Researcher: The target is an antibiotic biosynthesis monooxygenase from Sphingomonadaceae: MSTTDTQPVYCVAFNIAKPGCEDKLRDALLELVPQVHQEEGFVRYDLHQDLDDPRRFVITEQWRDRATFDAHTCAPLVKVFEAKAGAWIESGFYHPLARIS

The starting antibody Fv, with its heavy and light chains, is: VH: EVQLQESGPSLVKPSQTLSLTCSVTGDSDPYAARSWIRKFPGNKLEYMGYIIYDGQTFYHPSLKSRISITRDTSKNQYYLQLNSVTTEDTATYYCARRNLYYWGQGTSVTVSS VL: DIVLTQSPATLSVTPGDSVSLSCRASQSVDDLLHWYQQKSHESPRLLIKYVSTRLSGIPSRFSGSGSGTDFTLSINSVETEDFGMYFCQQVLKAPGTFGGGTKLEIK

Where do they meet?

Modeller: The site spans the target's helical residues E31 to Q38 and P76 to V80, the loop around E40 and F42, and the strand from V43 to D46. Each chain is numbered sequentially, without an antibody numbering scheme. All structures and outcomes here are computed predictions, and none is a measurement.

Researcher: Taking that design as the baseline, what does light L32F in CDR-L1 do?

Modeller: It is predicted to destabilize the complex. Phenylalanine meets the same target residues as leucine, Q35, L77 and V80. Heavy D29 gains a salt bridge to target R64, but light D30 loses target V80 and heavy F58 loses target P34. The rigid ring may shift the fit.

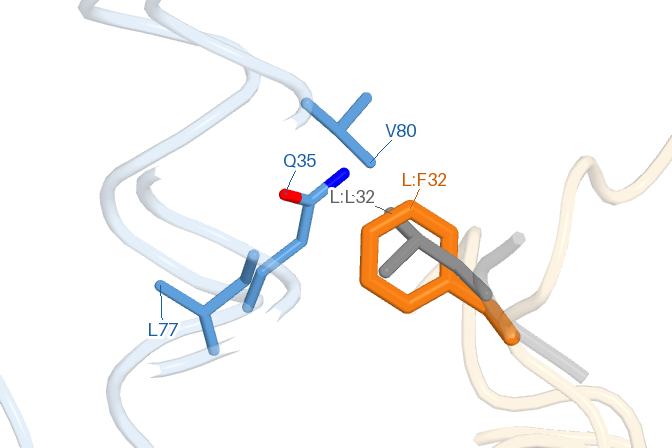
Light L32F beside target Q35, L77 and V80, with the old side chain gray, the new one orange and target residues blue. Each close-up shows one of several predicted models, with close polar atoms joined by dashes; only those that persist from model to model count as bonds in the text.

Researcher: And light L32W?

Modeller: The prediction is strongly harmful. The model cannot place the antibody reliably, so there are no new contacts to interpret. Tryptophan is probably too bulky for leucine's space.

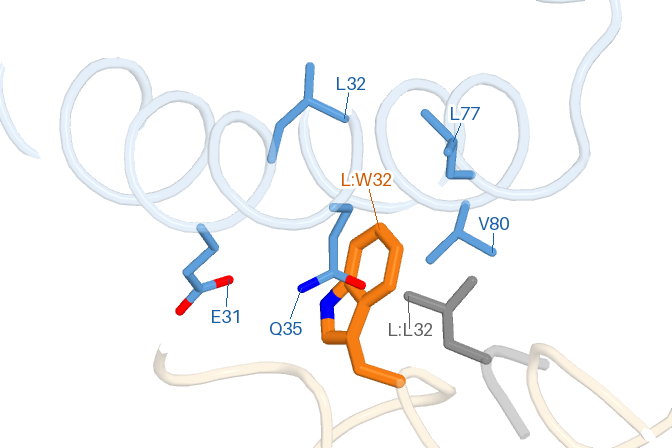
Light L32W with target E31, L32, Q35, L77 and V80.

Researcher: What about light L32M?

Modeller: It is predicted to be harmful. Methionine keeps target Q35 and L77 but loses V80. Its flexible, unbranched chain may cover this patch less dependably than leucine.

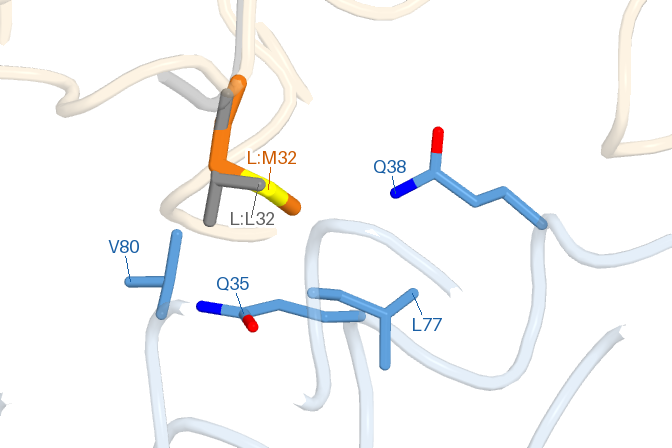
Light L32M with target Q35, Q38, L77 and V80.

Researcher: How does heavy Y50I in CDR-H2 fare?

Modeller: It is predicted to destabilize the complex severely. Tyrosine rests against target H37 and hydrogen-bonds to it, whereas isoleucine yields no trustworthy arrangement. The ring and hydroxyl disappear together, so either could matter.

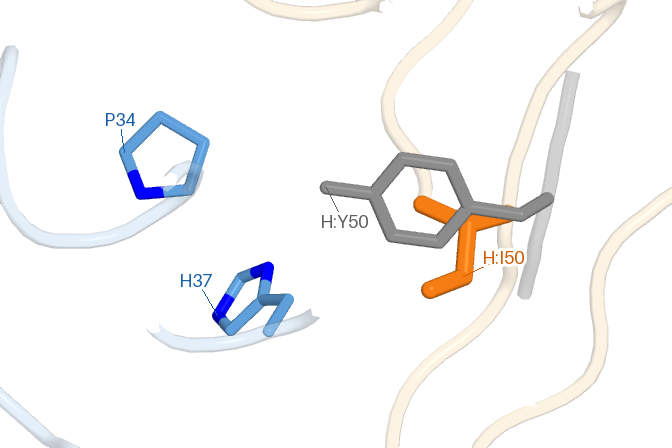
Heavy Y50I with target P34 and H37.

Researcher: What happens with heavy N99Q in CDR-H3?

Modeller: The predicted effect is neutral, and the baseline stays. Asparagine touches target Q38 and hydrogen-bonds to E40. The longer glutamine keeps Q38 but bonds to the backbone of H37 and E39. Light A94 gains target P34, while heavy R97 loses its salt bridge to target E40. These exchanges seem to cancel.

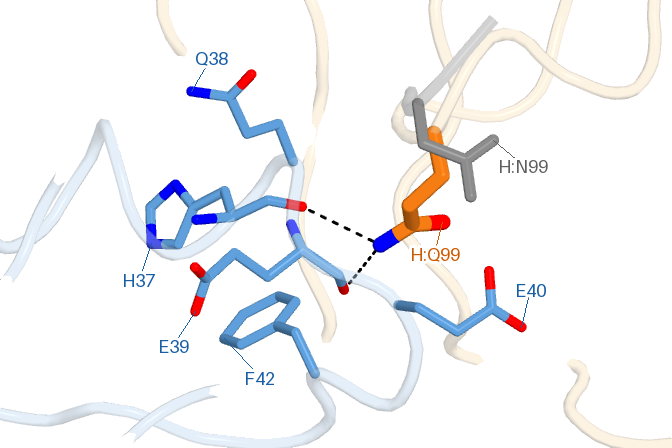
Heavy N99Q with target H37, Q38, E39, E40 and F42.

Researcher: And heavy I52L in CDR-H2?

Modeller: This is predicted to stabilize the complex and joins the baseline. Both isomers lie against target H37 and F42, though leucine's branching may suit those rings better. Heavy Y31 also gains target V43. One unfavorable acidic pairing, heavy D54 with target D46, gives way to another, heavy D29 with target E40.

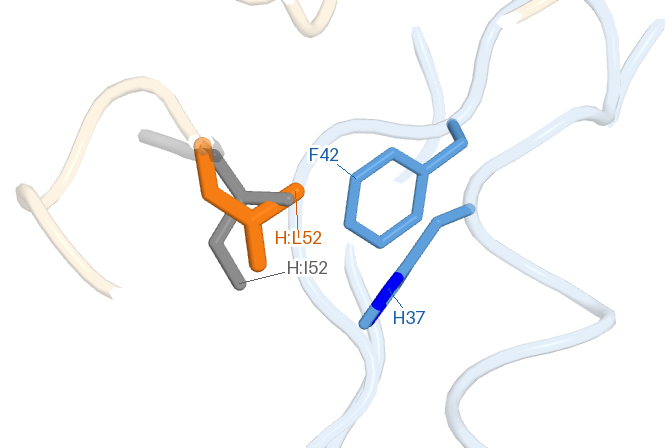
Heavy I52L with target H37 and F42.

Researcher: What does light G96W in CDR-L3 do?

Modeller: It is predicted to be helpful and is carried forward. Glycine makes no lasting contact, while tryptophan reaches target P34, Q35 and Q38, plausibly filling a gap along the helix. Heavy R98 leaves target Q38 and takes over the E40 salt bridge from heavy R97, and heavy N99 loses its hydrogen bond there.

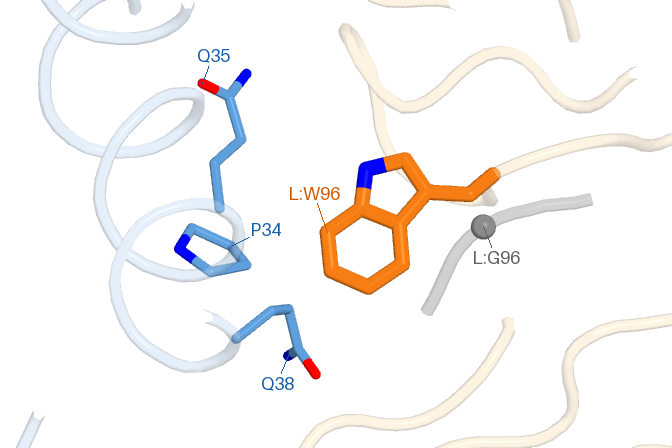
Light G96W with target P34, Q35 and Q38.

Researcher: How about heavy R98K in CDR-H3?

Modeller: It is predicted to be harmless, with no gain. Arginine touches target E39 and forms the salt bridge to E40, whereas lysine lies against Q38 instead. That particular bridge appears dispensable.

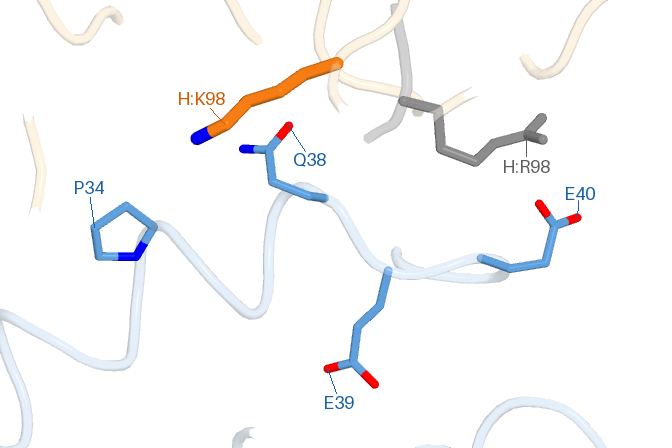
Heavy R98K with target P34, Q38, E39 and E40.

Researcher: And heavy F58Y in CDR-H2?

Modeller: The prediction is essentially unchanged. Phenylalanine touches target H37 and tyrosine has no consistent partner, suggesting that this contact contributes little.

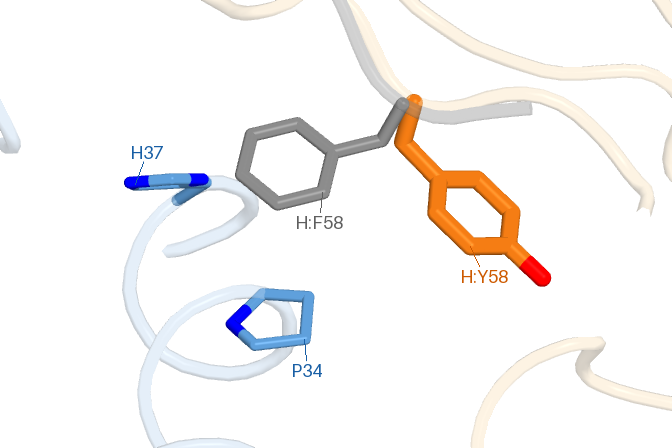
Heavy F58Y with target P34 and H37.

Researcher: What about heavy Y31F in CDR-H1?

Modeller: This trial is predicted to be neutral, so tyrosine stays. Either ring sits against target V43, a nonpolar contact that seems to need no hydroxyl.

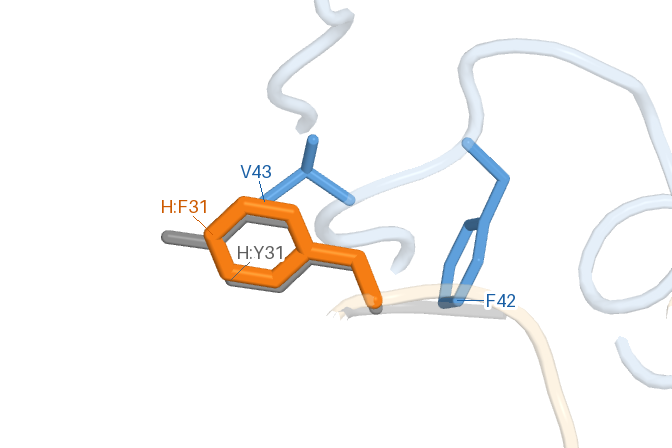
Heavy Y31F with target F42 and V43.

Researcher: What comes of light D31V in CDR-L1?

Modeller: It is predicted to stabilize the complex and enters the baseline. Aspartate only grazes target V80, and valine brushes both P76 and V80. Such faint contacts explain little, though removing a charge beside a nonpolar patch may help.

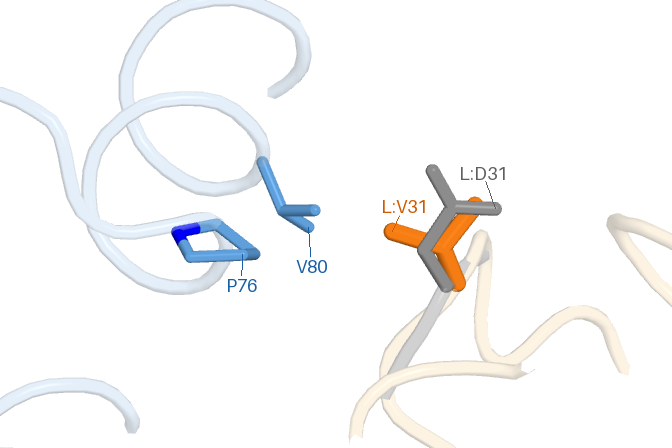
Light D31V with target P76 and V80.

Researcher: What does light W96T do?

Modeller: The mutation is predicted to be harmful. In this baseline tryptophan covers target P34 and Q38, and the small threonine holds neither. The target E40 salt bridge passes back from heavy R98 to R97, and light L92 loses its backbone hydrogen bond to target Q35. New contacts from heavy Y50 and Y53 apparently cannot compensate.

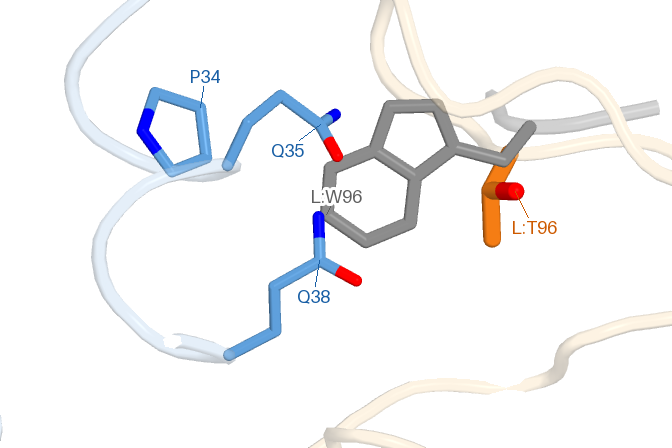
Light W96T with target P34, Q35 and Q38.

Researcher: And light W96R?

Modeller: Arginine is predicted to destabilize the complex. It touches target Q38 and hydrogen-bonds to Q35, and heavy Y47 gains a bond to target Q38. However, its P34 contact and the bond from light L92 to target Q35 are gone. Length and polar bonds seem a poor substitute for a broad ring.

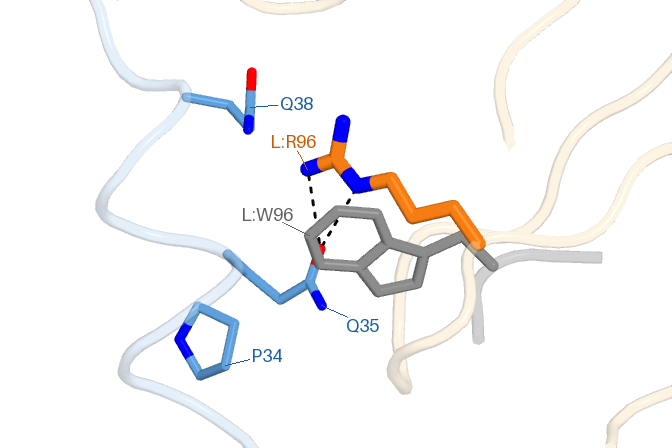
Light W96R with target P34, Q35 and Q38.

Researcher: How does light L32M fare on the present baseline?

Modeller: Here it is predicted to be harmless, though not adopted. Leucine now meets target P76, L77 and V80, and methionine meets Q35, L77 and V80. Keeping V80 this time may explain the difference, although phenylalanine's result shows that touching V80 is not enough.

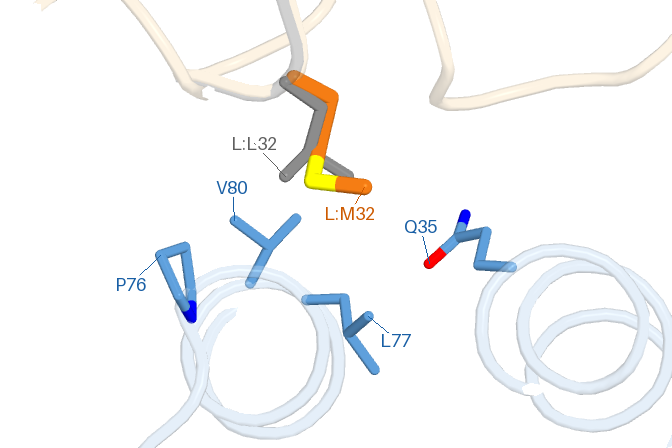
Light L32M with target Q35, P76, L77 and V80.

Researcher: What about light D30Y in CDR-L1?

Modeller: Little change is predicted, and aspartate stays. Tyrosine retains target V80 and adds K84, but the extra contact brings no evident benefit.

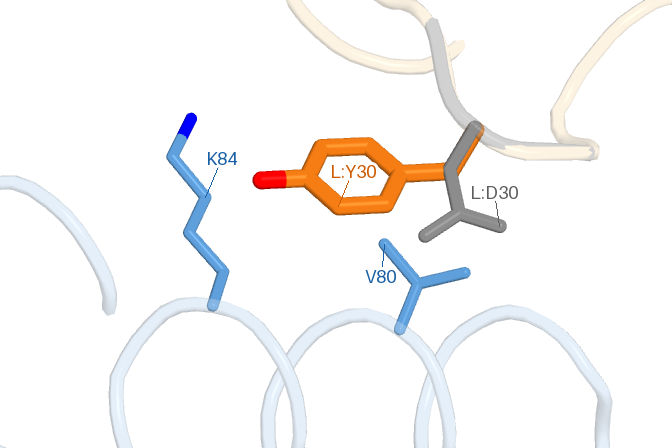
Light D30Y with target V80 and K84.

Researcher: And heavy F58Y on this baseline?

Modeller: Again it is predicted to be neutral. Neither ring engages the target consistently now, and a new salt bridge from heavy D54 to target R44 makes no apparent difference.

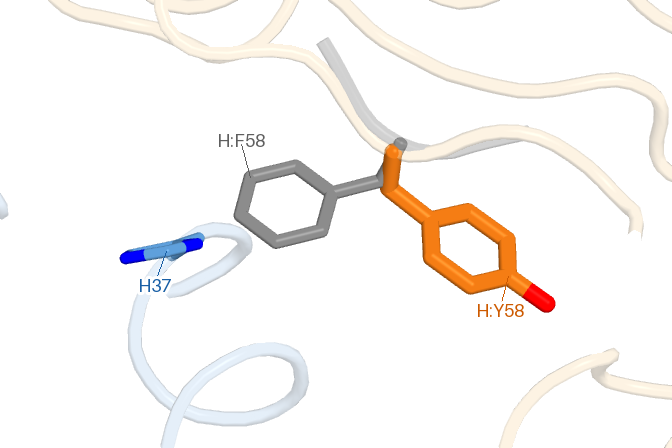
Heavy F58Y with target H37.

Researcher: What happens with light W96I?

Modeller: A harmful effect is predicted. Isoleucine loses tryptophan's contacts with target P34 and Q38, so hydrophobicity without reach seems insufficient. Salt bridges appear from heavy D29 to target R64 and heavy D54 to target R44, without rescuing it.

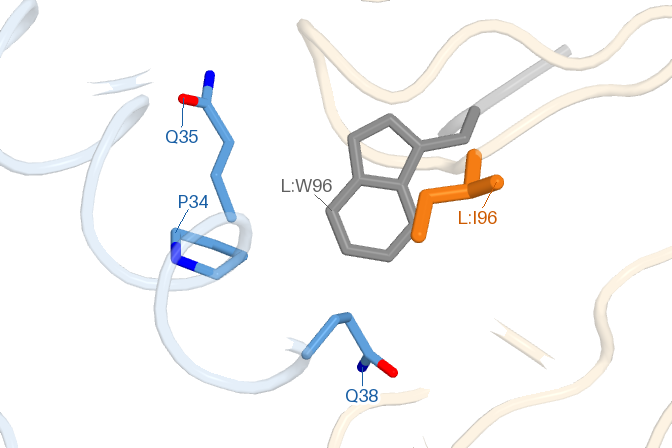
Light W96I with target P34, Q35 and Q38.

Researcher: Which design comes out best overall?

Modeller: The one carrying heavy I52L and light D31V/G96W. It is predicted to form a much more stable complex than the start, with a confidently modelled interface.

Its sequence is: VH: EVQLQESGPSLVKPSQTLSLTCSVTGDSDPYAARSWIRKFPGNKLEYMGYILYDGQTFYHPSLKSRISITRDTSKNQYYLQLNSVTTEDTATYYCARRNLYYWGQGTSVTVSS VL: DIVLTQSPATLSVTPGDSVSLSCRASQSVDVLLHWYQQKSHESPRLLIKYVSTRLSGIPSRFSGSGSGTDFTLSINSVETEDFGMYFCQQVLKAPWTFGGGTKLEIK

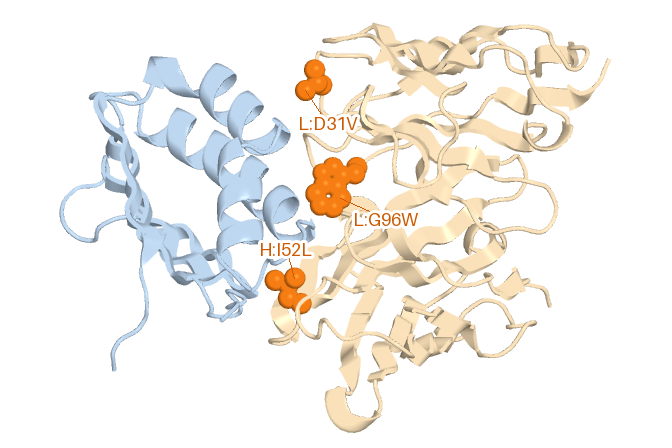
The final complex, with the target pale blue, the binder pale orange and the side chains that differ from the start as orange spheres.

Researcher: So what does this target want from a binder?

Modeller: The predictions favor well-fitted ring and aliphatic contacts along its helices. Target H37 and F42 are best served by tyrosine at heavy 50, which hydrogen-bonds to H37, and leucine at heavy 52. Target P34 and Q38 favor tryptophan at light 96, while light L92 keeps a backbone hydrogen bond to target Q35. The nonpolar patch of target P76, L77 and V80 suits leucine at light 32, with valine preferred to aspartate at light 31.

Heavy 31, 58, 98 and 99 tolerate the conservative mutations tried, and light 30 accepts tyrosine. The predictions argue against aromatic bulk at light 32, isoleucine at heavy 50, and smaller or charged replacements at light 96. They also caution against relying on added salt bridges to make up for a poorer fit.